Engineer: The target is a diphthamide synthase domain-containing protein from Bacillaceae, possibly just one domain of it, and the binder is a nanobody.

Target sequence: MNKRYALSWSGGKDCTMVLHLLKAQGVDVACLVTTVPIETGRTFGHDEKMDLIDAQSKSLGIPVHFIQCRYDHYTEDFIHDLKKLKDEFALDGIAYGDIYLDGHFEWGERTAEAAGIEAVFPLKGKQAESAAMLDRFIETGYKALIIRVRRDKMDPKFLGRKLDESFAEDAAKTDCCPMGENGEFHTFVYDGPLFSEPINIEPGEVIESEASFRLDISLSIPAR

Starting nanobody: DVQLVESGGGLVQPGGSLRLSCAASGDTFHIYLMGWYRQAPGKQRELVATINIDGETFYADSVKGRFTISRDNAKNTVYLQMNSLRPEDTAVYYCNAGDGSGGRLVFQYWGQGTLVTVSS

Predicted complex (target, then binder):
């Protein structure tokens, strides 16, 4: 009997790589799980619009559940919905895209235990392996766009670049984690082997803040 | 592994101003969201204002136009400028910080609180 998993879904490269690995192992990824703070209506940490995540869900053929969460009750709201999803999808576990931050593993294990399912971390590894992990992701053929960079870590010229070998070379000249595990950059995946069709995205304006630069992306209407 | 130290509370007359500060120390690299909550005697704790690492702010309706949250990322410090204070603003004000790396709010940290009393 194949295990049935939810997958924590940010729309970026890490969760896409997790999906890729799980599918290759014959695991049934029954649903994607995305948190949306009630306060903003955009995905947490990546500031993605919900319709972009819906587009990924449709192209991947995997339903997404949006957890409406409150900042001050975030973990409680997450566990609440995860219990409902366990019953709805007959889940054995939840997969997370965390790589090497111990507090994240502890949180993931605690939330899964509270919901009565297991936690798995398919990307778990050492910080020193992050460059090789980025190379492996690039080799898979998924197409991703850089949509956010930390001002203190990366130049805004990286925004809108494809996550390819040229990016990996340039990023290696910085002091960033090659996989951005410390929030140095965020990506949006719009195409690749598991996608039934590419997601047509239109880059918008660059939004500058004291801490970061963000490329505001949206779904585009195909040219006539 | 993150400590929050509030300061700036005190006694002030109606219509007066106070500025609260909250300094974060420790493993602060991953702190995405900071904010202020308050708890008046006999009431539940309520959100006052938040600011994320991008400088985007949110305010409770009861304080809009009177309070301003700001952030100094270099010092890992958040400020709450409170103007036109009213007796109903009397509360213990708590700083909150959330670790948001990995696309989730993994940890939340709370300060010990600072008392603001607005009375004549």
């Amino acid at each position: 009997m194949n295990k049935r998993y939810a997958l924590s879904w940010s729309g970026g490269k890490d969760c896409t790589m997790v999906l890729h690995l799980l599918k290759a192992q014959g695991v049934d990824v029954a649903c994607l799980v995305t948190t949306v703070p009630i306060e903003t209506g955009r995905t947490f940490g990546h500031d993605e619009k919900m319709d972009l995540i819906d587009a990924q869900s449709k192209s991947l053929g995997i339903p997404v559940h949006f957890i409406q969460c409150r900042y001050d009750h975030y973990t409680e709201d997450f566990i609440h919905d995860l219990k409902k999803l366990k019953d709805e999808f007959a889940l054995d576990g939840i997969a997370y895209g965390d790589i090497y931050l111990d507090g994240h593993f502890e949180w993931g294990e605690r939330t899964a235990e509270a919901a009565g399912i297991e936690a798995v971390f398919p990307l778990k590894g050492k910080q020193a392996e992050s460059a090789a992990m980025l190379d492996r992701f690039i080799e898979t053929g998924y197409k991703a766009l850089i949509i956010r960079v930390r001002r203190d870590k990366m130049d805004p010229k990286f925004l809108g670049r494809k996550l390819d070998e040229s990016f990996a070379e340039d990023a290696a000249k910085t002091d960033c984690c090659p996989m951005g595990e410390n929030g140095e950059f965020h990506t949006f995946v719009y195409d690749g082997p598991l996608f039934s069709e590419p997601i047509n995205i239109e880059p918008g304006e660059v939004i500058e803040s004291e801490a970061s630069f963000r490329l505001d992306i949206s779904l585009s209407i195909p040219a006539r | 592994d993150v400590q929050l130290v509030e300061s700036g509370g005190g006694l002030v007359q109606p219509g007066g101003s106070l500025r609260l500060s909250c300094a974060a120390s420790g493993d602060t690299f991953h702190i995405y969201l900071m904010g202020w909550y308050r708890q008046a005697p006999g009431k539940q704790r309520e959100l006052v204002a938040t600011i994320n690492i991008d400088g985007e702010t949110f305010y409770a309706d009861s304080v809009k136009g009177r309070f301003t949250i700001s952030r100094d990322n270099a010092k890992n410090t958040v400020y709450l400028q409170m103007n036109s204070l009213r007796p109903e603003d009397t509360a213990v004000y708590y700083c909150n910080a959330g670790d948001g790396s990995g696309g989730r709010l993994v940890f939340q940290y709370w300060g010990q609180g600072t008392l603001v009393t607005v009375s004549s």

Where does the nanobody sit?

Analyst: Its CDR3 lies against the target's aromatic Phe44, Tyr71, Tyr74 and Trp107 and acidic Asp98, while CDR2 reaches target Arg148 and the stretch from Ser209 to Ser212. Numbering is sequential along each chain, with no antibody scheme. Every structure and effect here is a prediction, and none comes from measurement.

Engineer: What happens with Asp54Ala in CDR2 and Leu105Trp in CDR3?

Analyst: The mutant is a poorer predicted binder, so the starting nanobody remains the working design. Asp54 forms a salt bridge with target Arg148 and hydrogen bonds with Ser209 and Ser212, while Leu105 nestles among target Phe44, Tyr71 and Tyr74. Alanine cannot make those side-chain bonds and tryptophan may be too bulky, but the mutant cannot be placed reliably, so both explanations are inferences.

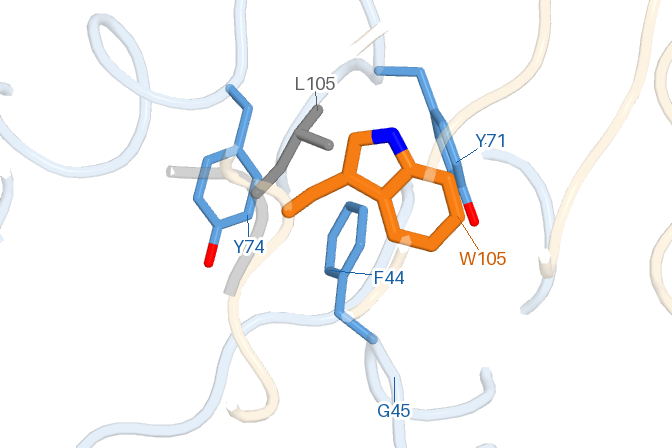
Leu105Trp, with the old side chain gray, the new one orange, and target Phe44, Tyr71 and Tyr74 blue. Here and below, any dashes link polar atoms that lie close in one sampled model; some don't hold up in repeat predictions, and the text doesn't count them.

Engineer: And Phe58Val in CDR2 with Val106Leu in CDR3?

Analyst: This is a far better predicted binder and becomes the working design. Val58 rests against target Glu39, which phenylalanine only grazes. Leu106 still meets target His104 and Trp107, though here without valine's backbone hydrogen bond, and CDR1 loses some contacts. A better fit at either position could explain the gain.

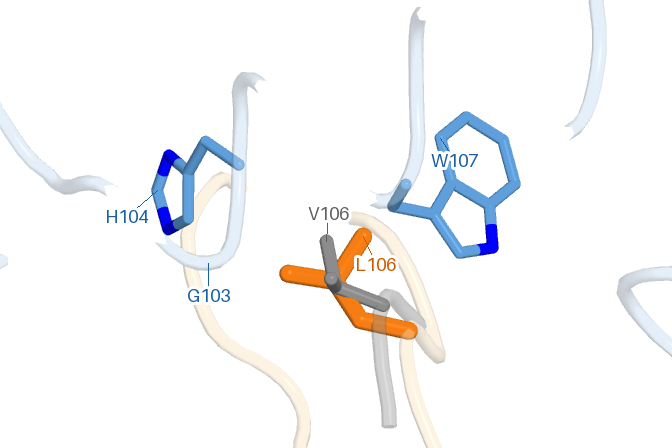
Val106Leu beside target Gly103, His104 and Trp107.

Engineer: What about Gly100Lys and Ser101Ala, both in CDR3?

Analyst: The pair is computed to be strongly unfavorable. Gly100 skims target Phe44, whereas lysine hydrogen-bonds to the backbone of target Gly45 and brings its positive charge near Arg148. Ala101 contacts target His104 as serine does, so repulsion is a plausible cause.

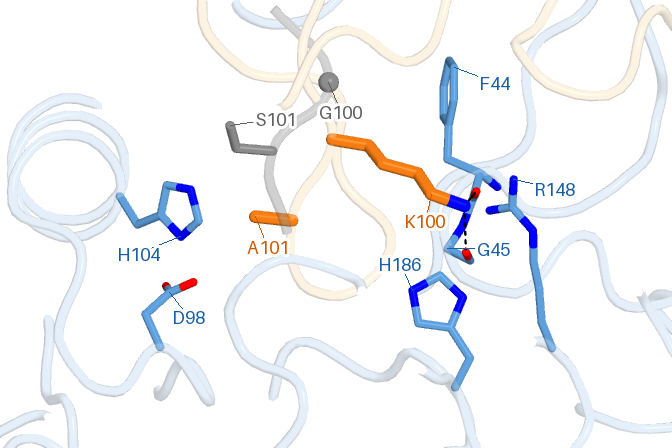
Gly100Lys and Ser101Ala with target Phe44, Gly45, His104 and Arg148.

Engineer: How do Phe29Val in CDR1 and Phe107Trp in CDR3 fare?

Analyst: They give a better predicted binder, and both are carried forward. Neither residue at 29 holds a lasting contact. The binder's Phe107 only brushes target Gly103 and Arg110, while tryptophan lies against Glu106 and Arg110. Its larger ring may cover more surface, though the two mutations are not separated.

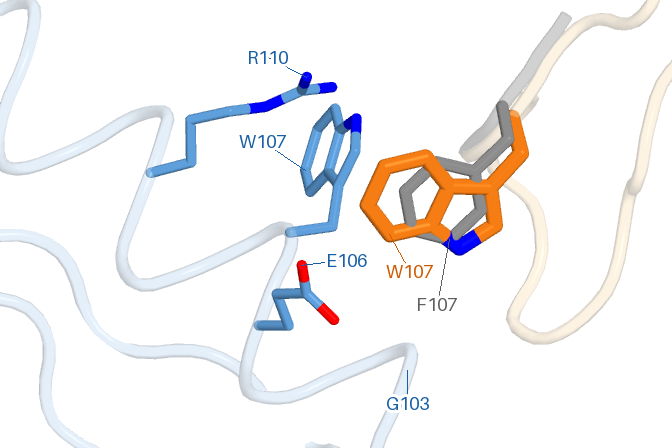
Phe107Trp near target Gly103, Glu106 and Arg110.

Engineer: What do Gly103Ser and Arg104Lys do in CDR3?

Analyst: They are computed to be unfavorable. Serine, like glycine, makes only glancing contacts. Lys104 keeps the salt bridge to target Asp98 and the contact with target Trp107, but loses Tyr74. Arginine's flat guanidinium group may suit these aromatic surroundings in a way that charge alone does not.

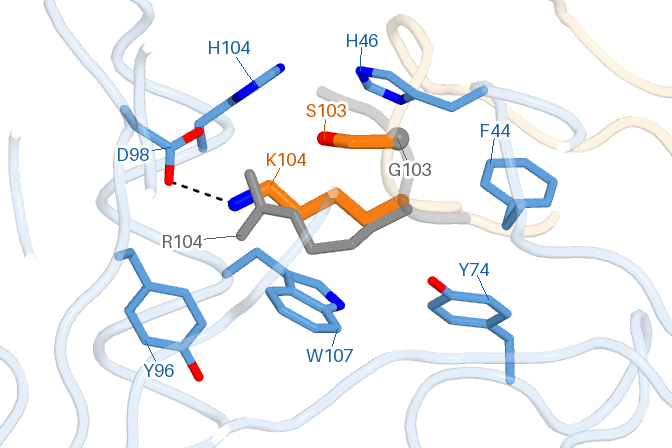
Arg104Lys and Gly103Ser among target Phe44, Tyr74, Asp98 and Trp107.

Engineer: Suppose the working design takes Val58Arg and Leu106Ile.

Analyst: It becomes a far poorer predicted binder, even though Arg58 adds a salt bridge and a hydrogen bond to target Glu39. Ile106 still touches target His104 and Trp107 but lacks the backbone hydrogen bond to the latter that leucine makes in the working design. The binder's framework Arg45 also loses its salt bridge to target Asp72. Such losses may outweigh the new bonds.

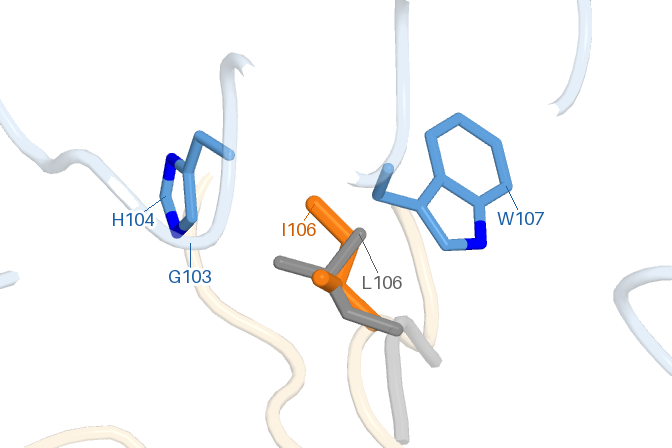
Leu106Ile against target His104 and Trp107.

Engineer: And Val58Asn with Leu106Pro at the same positions?

Analyst: This mutant is a much poorer predicted binder, with no dependable placement on the target. Val58's contact with target Glu39 and Leu106's with target His104 and Trp107 therefore cannot be compared. Proline may constrain the loop awkwardly, but that is conjecture.

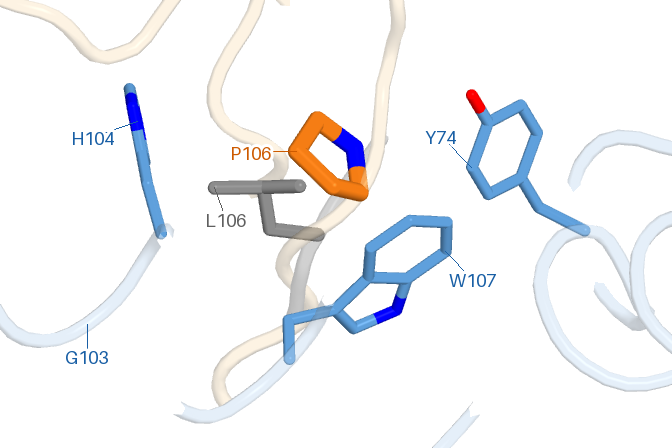
Leu106Pro with target Tyr74, His104 and Trp107.

Engineer: What comes of Thr50Tyr in CDR2 and Ser101Arg in CDR3?

Analyst: They are computed to be highly unfavorable. Tyr50 contacts target Tyr71, as threonine does. Ser101 hydrogen-bonds to target His104, while arginine merely skims His104 and Glu181. The lost bond may matter, as may the extra bulk at either position.

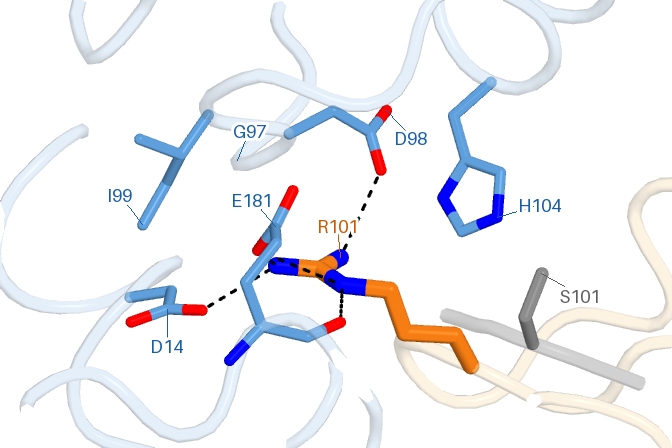
Ser101Arg near target His104 and Glu181.

Engineer: How about Tyr32Arg in CDR1 with Ile53Pro in CDR2?

Analyst: The result is a far poorer predicted binder. Tyr32 leans on target Phe44 and Ile53 on Ala211, and both replacements make only faint contact. The binder's Asp54 also loses its hydrogen bond to target Ser209, perhaps because the adjacent proline reshapes the loop.

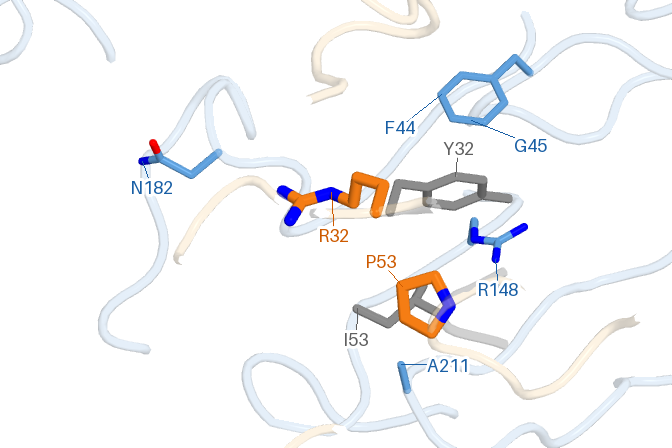
Tyr32Arg and Ile53Pro with target Phe44, Asn182 and Ala211.

Engineer: What about Gly102Glu and Gln108Ile in CDR3?

Analyst: That combination is computed to be strongly unfavorable. Gly102 lightly touches target His104, whereas glutamate lands near Asp14, a likely repulsion. Isoleucine gives up Gln108's hydrogen bond to the backbone of target Tyr71 and its contact with Asp72. The binder's Ser101 loses its hydrogen bond too.

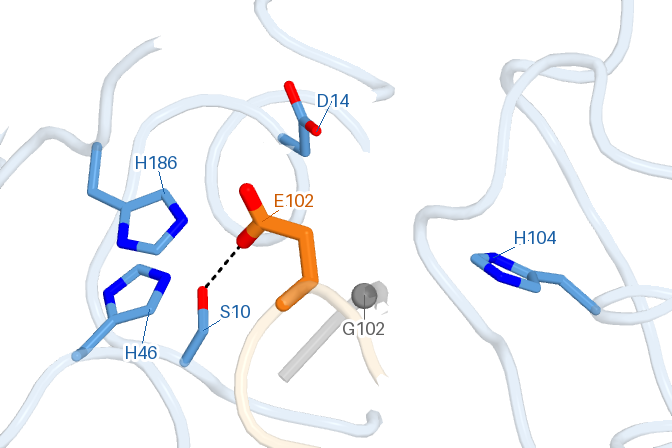
Gly102Glu near target Asp14 and His104.

Engineer: What is the effect of Gly103Leu and Arg104Phe in that loop?

Analyst: They make a much poorer predicted binder. Leu103 gains packing against target Ser10 and His46, and Phe104 meets target Tyr74, Phe78, Tyr96 and Trp107. However, arginine's salt bridge to target Asp98 disappears. Added nonpolar contact may not repay the cost of leaving that carboxylate without its partner.

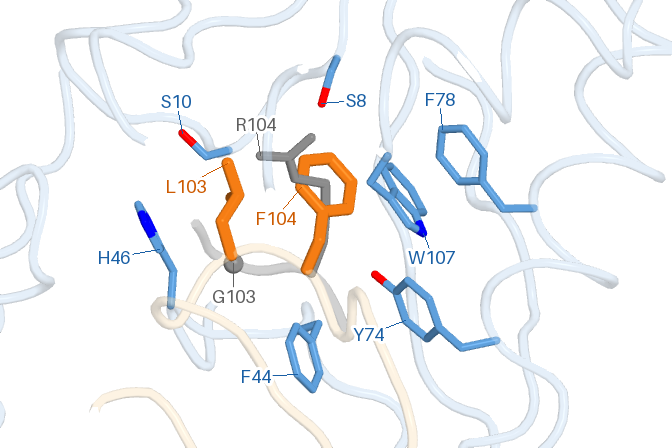
Arg104Phe and Gly103Leu among target Ser10, His46, Tyr74, Phe78 and Trp107.

Engineer: And Ile53Met with Asp54Lys in CDR2?

Analyst: These are computed to be very unfavorable, and the mutant's position on the target is uncertain. In the working design, Ile53 touches target Ala211 and Asp54 pairs with Arg148. Lysine would put a positive charge there, plausibly turning attraction into repulsion.

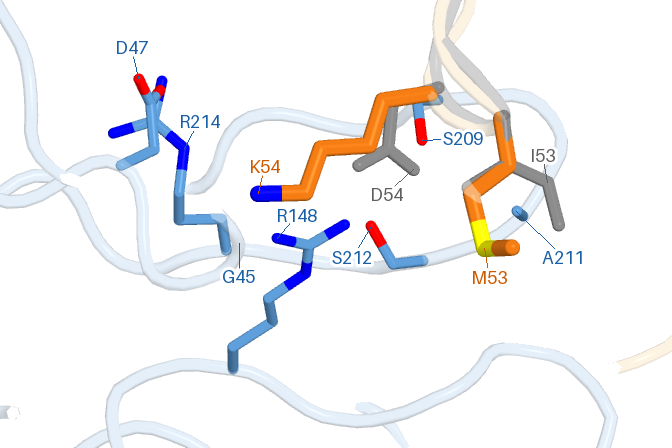
Asp54Lys and Ile53Met laid onto the working design's pose, with target Arg148, Ser209, Ala211 and Ser212.

Engineer: What happens with Ile31Lys in CDR1 and Gly100Val in CDR3?

Analyst: The pair is computed to be favorable and joins the working design. Position 31 has no persistent contact either way. Val100 settles against target Phe44, which glycine hardly reaches, while the binder's Tyr32 leaves that ring. Binder Asp54 and framework Arg71 gain bonds to target Glu210, though Asp54 loses its hydrogen bond to Ser209. Leu106 trades contact with target His104 for a backbone hydrogen bond to Arg110. Valine may fill a gap, but it cannot take sole credit.

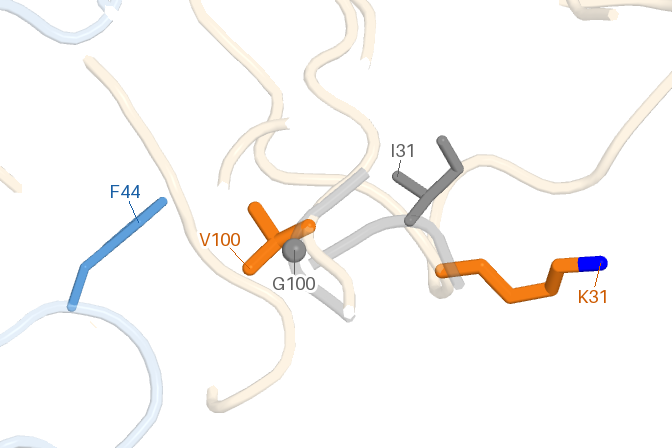
Gly100Val and Ile31Lys with target Phe44.

Engineer: How do Leu33Phe in CDR1 and Asp54Ser in CDR2 compare?

Analyst: They yield a far poorer predicted binder. Phe33 keeps the contact with target Tyr71 and adds Phe44. Ser54 hydrogen-bonds to target Arg148, but the salt bridge and the contacts along Ser209 to Ser212 are gone. A short, neutral hydroxyl seems an inadequate substitute for the carboxylate.

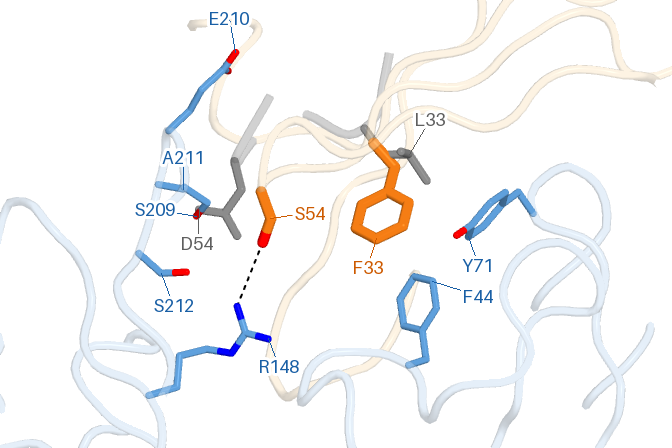
Asp54Ser and Leu33Phe with target Phe44, Tyr71, Arg148 and Ser212.

Engineer: What about Val100Ile and Leu106Pro in CDR3?

Analyst: This is a poorer predicted binder. Ile100 still meets target Phe44, and Pro106 still meets target Trp107, but the backbone hydrogen bond to Arg110 is lost. So is binder Gln108's bond to the backbone of target Asp72. New contacts elsewhere, including a salt bridge from binder Glu56 to target Arg42, apparently do not compensate.

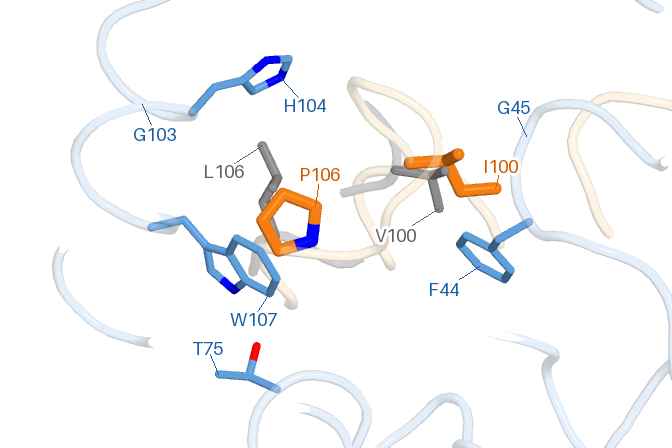
Leu106Pro and Val100Ile beside target Phe44, His104 and Trp107.

Engineer: And if Leu106Pro comes with Trp107Leu in the binder?

Analyst: That is computed to be strongly unfavorable. Pro106 contacts target His104 and Trp107, with its backbone hydrogen bond going to the latter instead of Arg110. Leu107 lies against target Gly103 and His104, whereas the working design's tryptophan brushes Glu106 and Arg110. The nanobody shifts, and its Arg45 salt bridge and some Asp54 hydrogen bonds break, which may explain the cost.

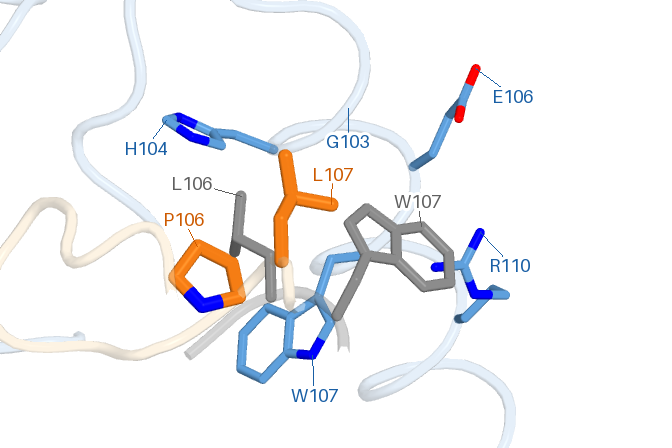
Leu106Pro and Trp107Leu with target Gly103, His104, Trp107 and Arg110.

Engineer: What do Asp54Leu in CDR2 and Val100Tyr in CDR3 give?

Analyst: A much poorer predicted binder. Leu54 still touches target Ser209 but forms none of aspartate's polar bonds. Tyr100 loses valine's contact with target Phe44 and finds no stable alternative, perhaps because it is too large. Either loss could contribute.

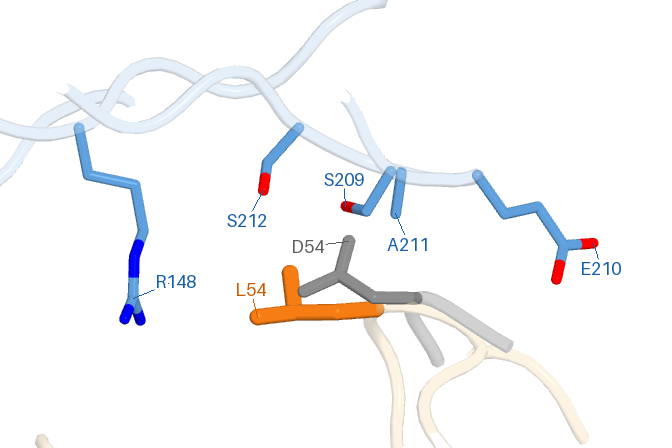
Asp54Leu near target Arg148, Ser209, Glu210 and Ser212.

Engineer: Which design is best overall?

Analyst: The one carrying Phe29Val, Ile31Lys, Phe58Val, Gly100Val, Val106Leu and Phe107Trp. It is a far better predicted binder than the start, with a confidently modelled interface.

Final sequence: DVQLVESGGGLVQPGGSLRLSCAASGDTVHKYLMGWYRQAPGKQRELVATINIDGETVYADSVKGRFTISRDNAKNTVYLQMNSLRPEDTAVYYCNAGDVSGGRLLWQYWGQGTLVTVSS

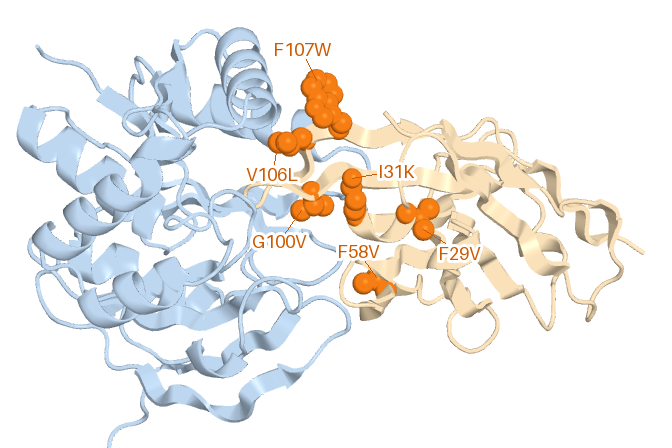
The final complex, with the target pale blue, the binder pale orange and the side chains that differ from the start as orange spheres.

Engineer: What does this target want from a binder?

Analyst: The mutations come in pairs, so preferences at single positions are inferred. The predictions favor two charged anchors: Asp54, facing target Arg148 and the Ser209 to Ser212 stretch, and Arg104, pairing with target Asp98 beside aromatic rings.

Around these they favor moderately sized aliphatic side chains: Val100 at target Phe44, Leu105 among Phe44, Tyr71 and Tyr74, Leu106 at target Trp107, Ile53 at Ala211 and Val58 at Glu39. Tryptophan is favored at binder position 107, though its final contacts are light. Polar Ser101 and Gln108 supply hydrogen bonds, and framework Arg45 and Arg71 pair with target Asp72 and Glu210.

The predictions argue against replacing either anchor, putting proline at 53 or 106, or bringing like charges near target Arg148 or Asp14. They also discourage gaining bulk or a new salt bridge at the expense of existing polar bonds.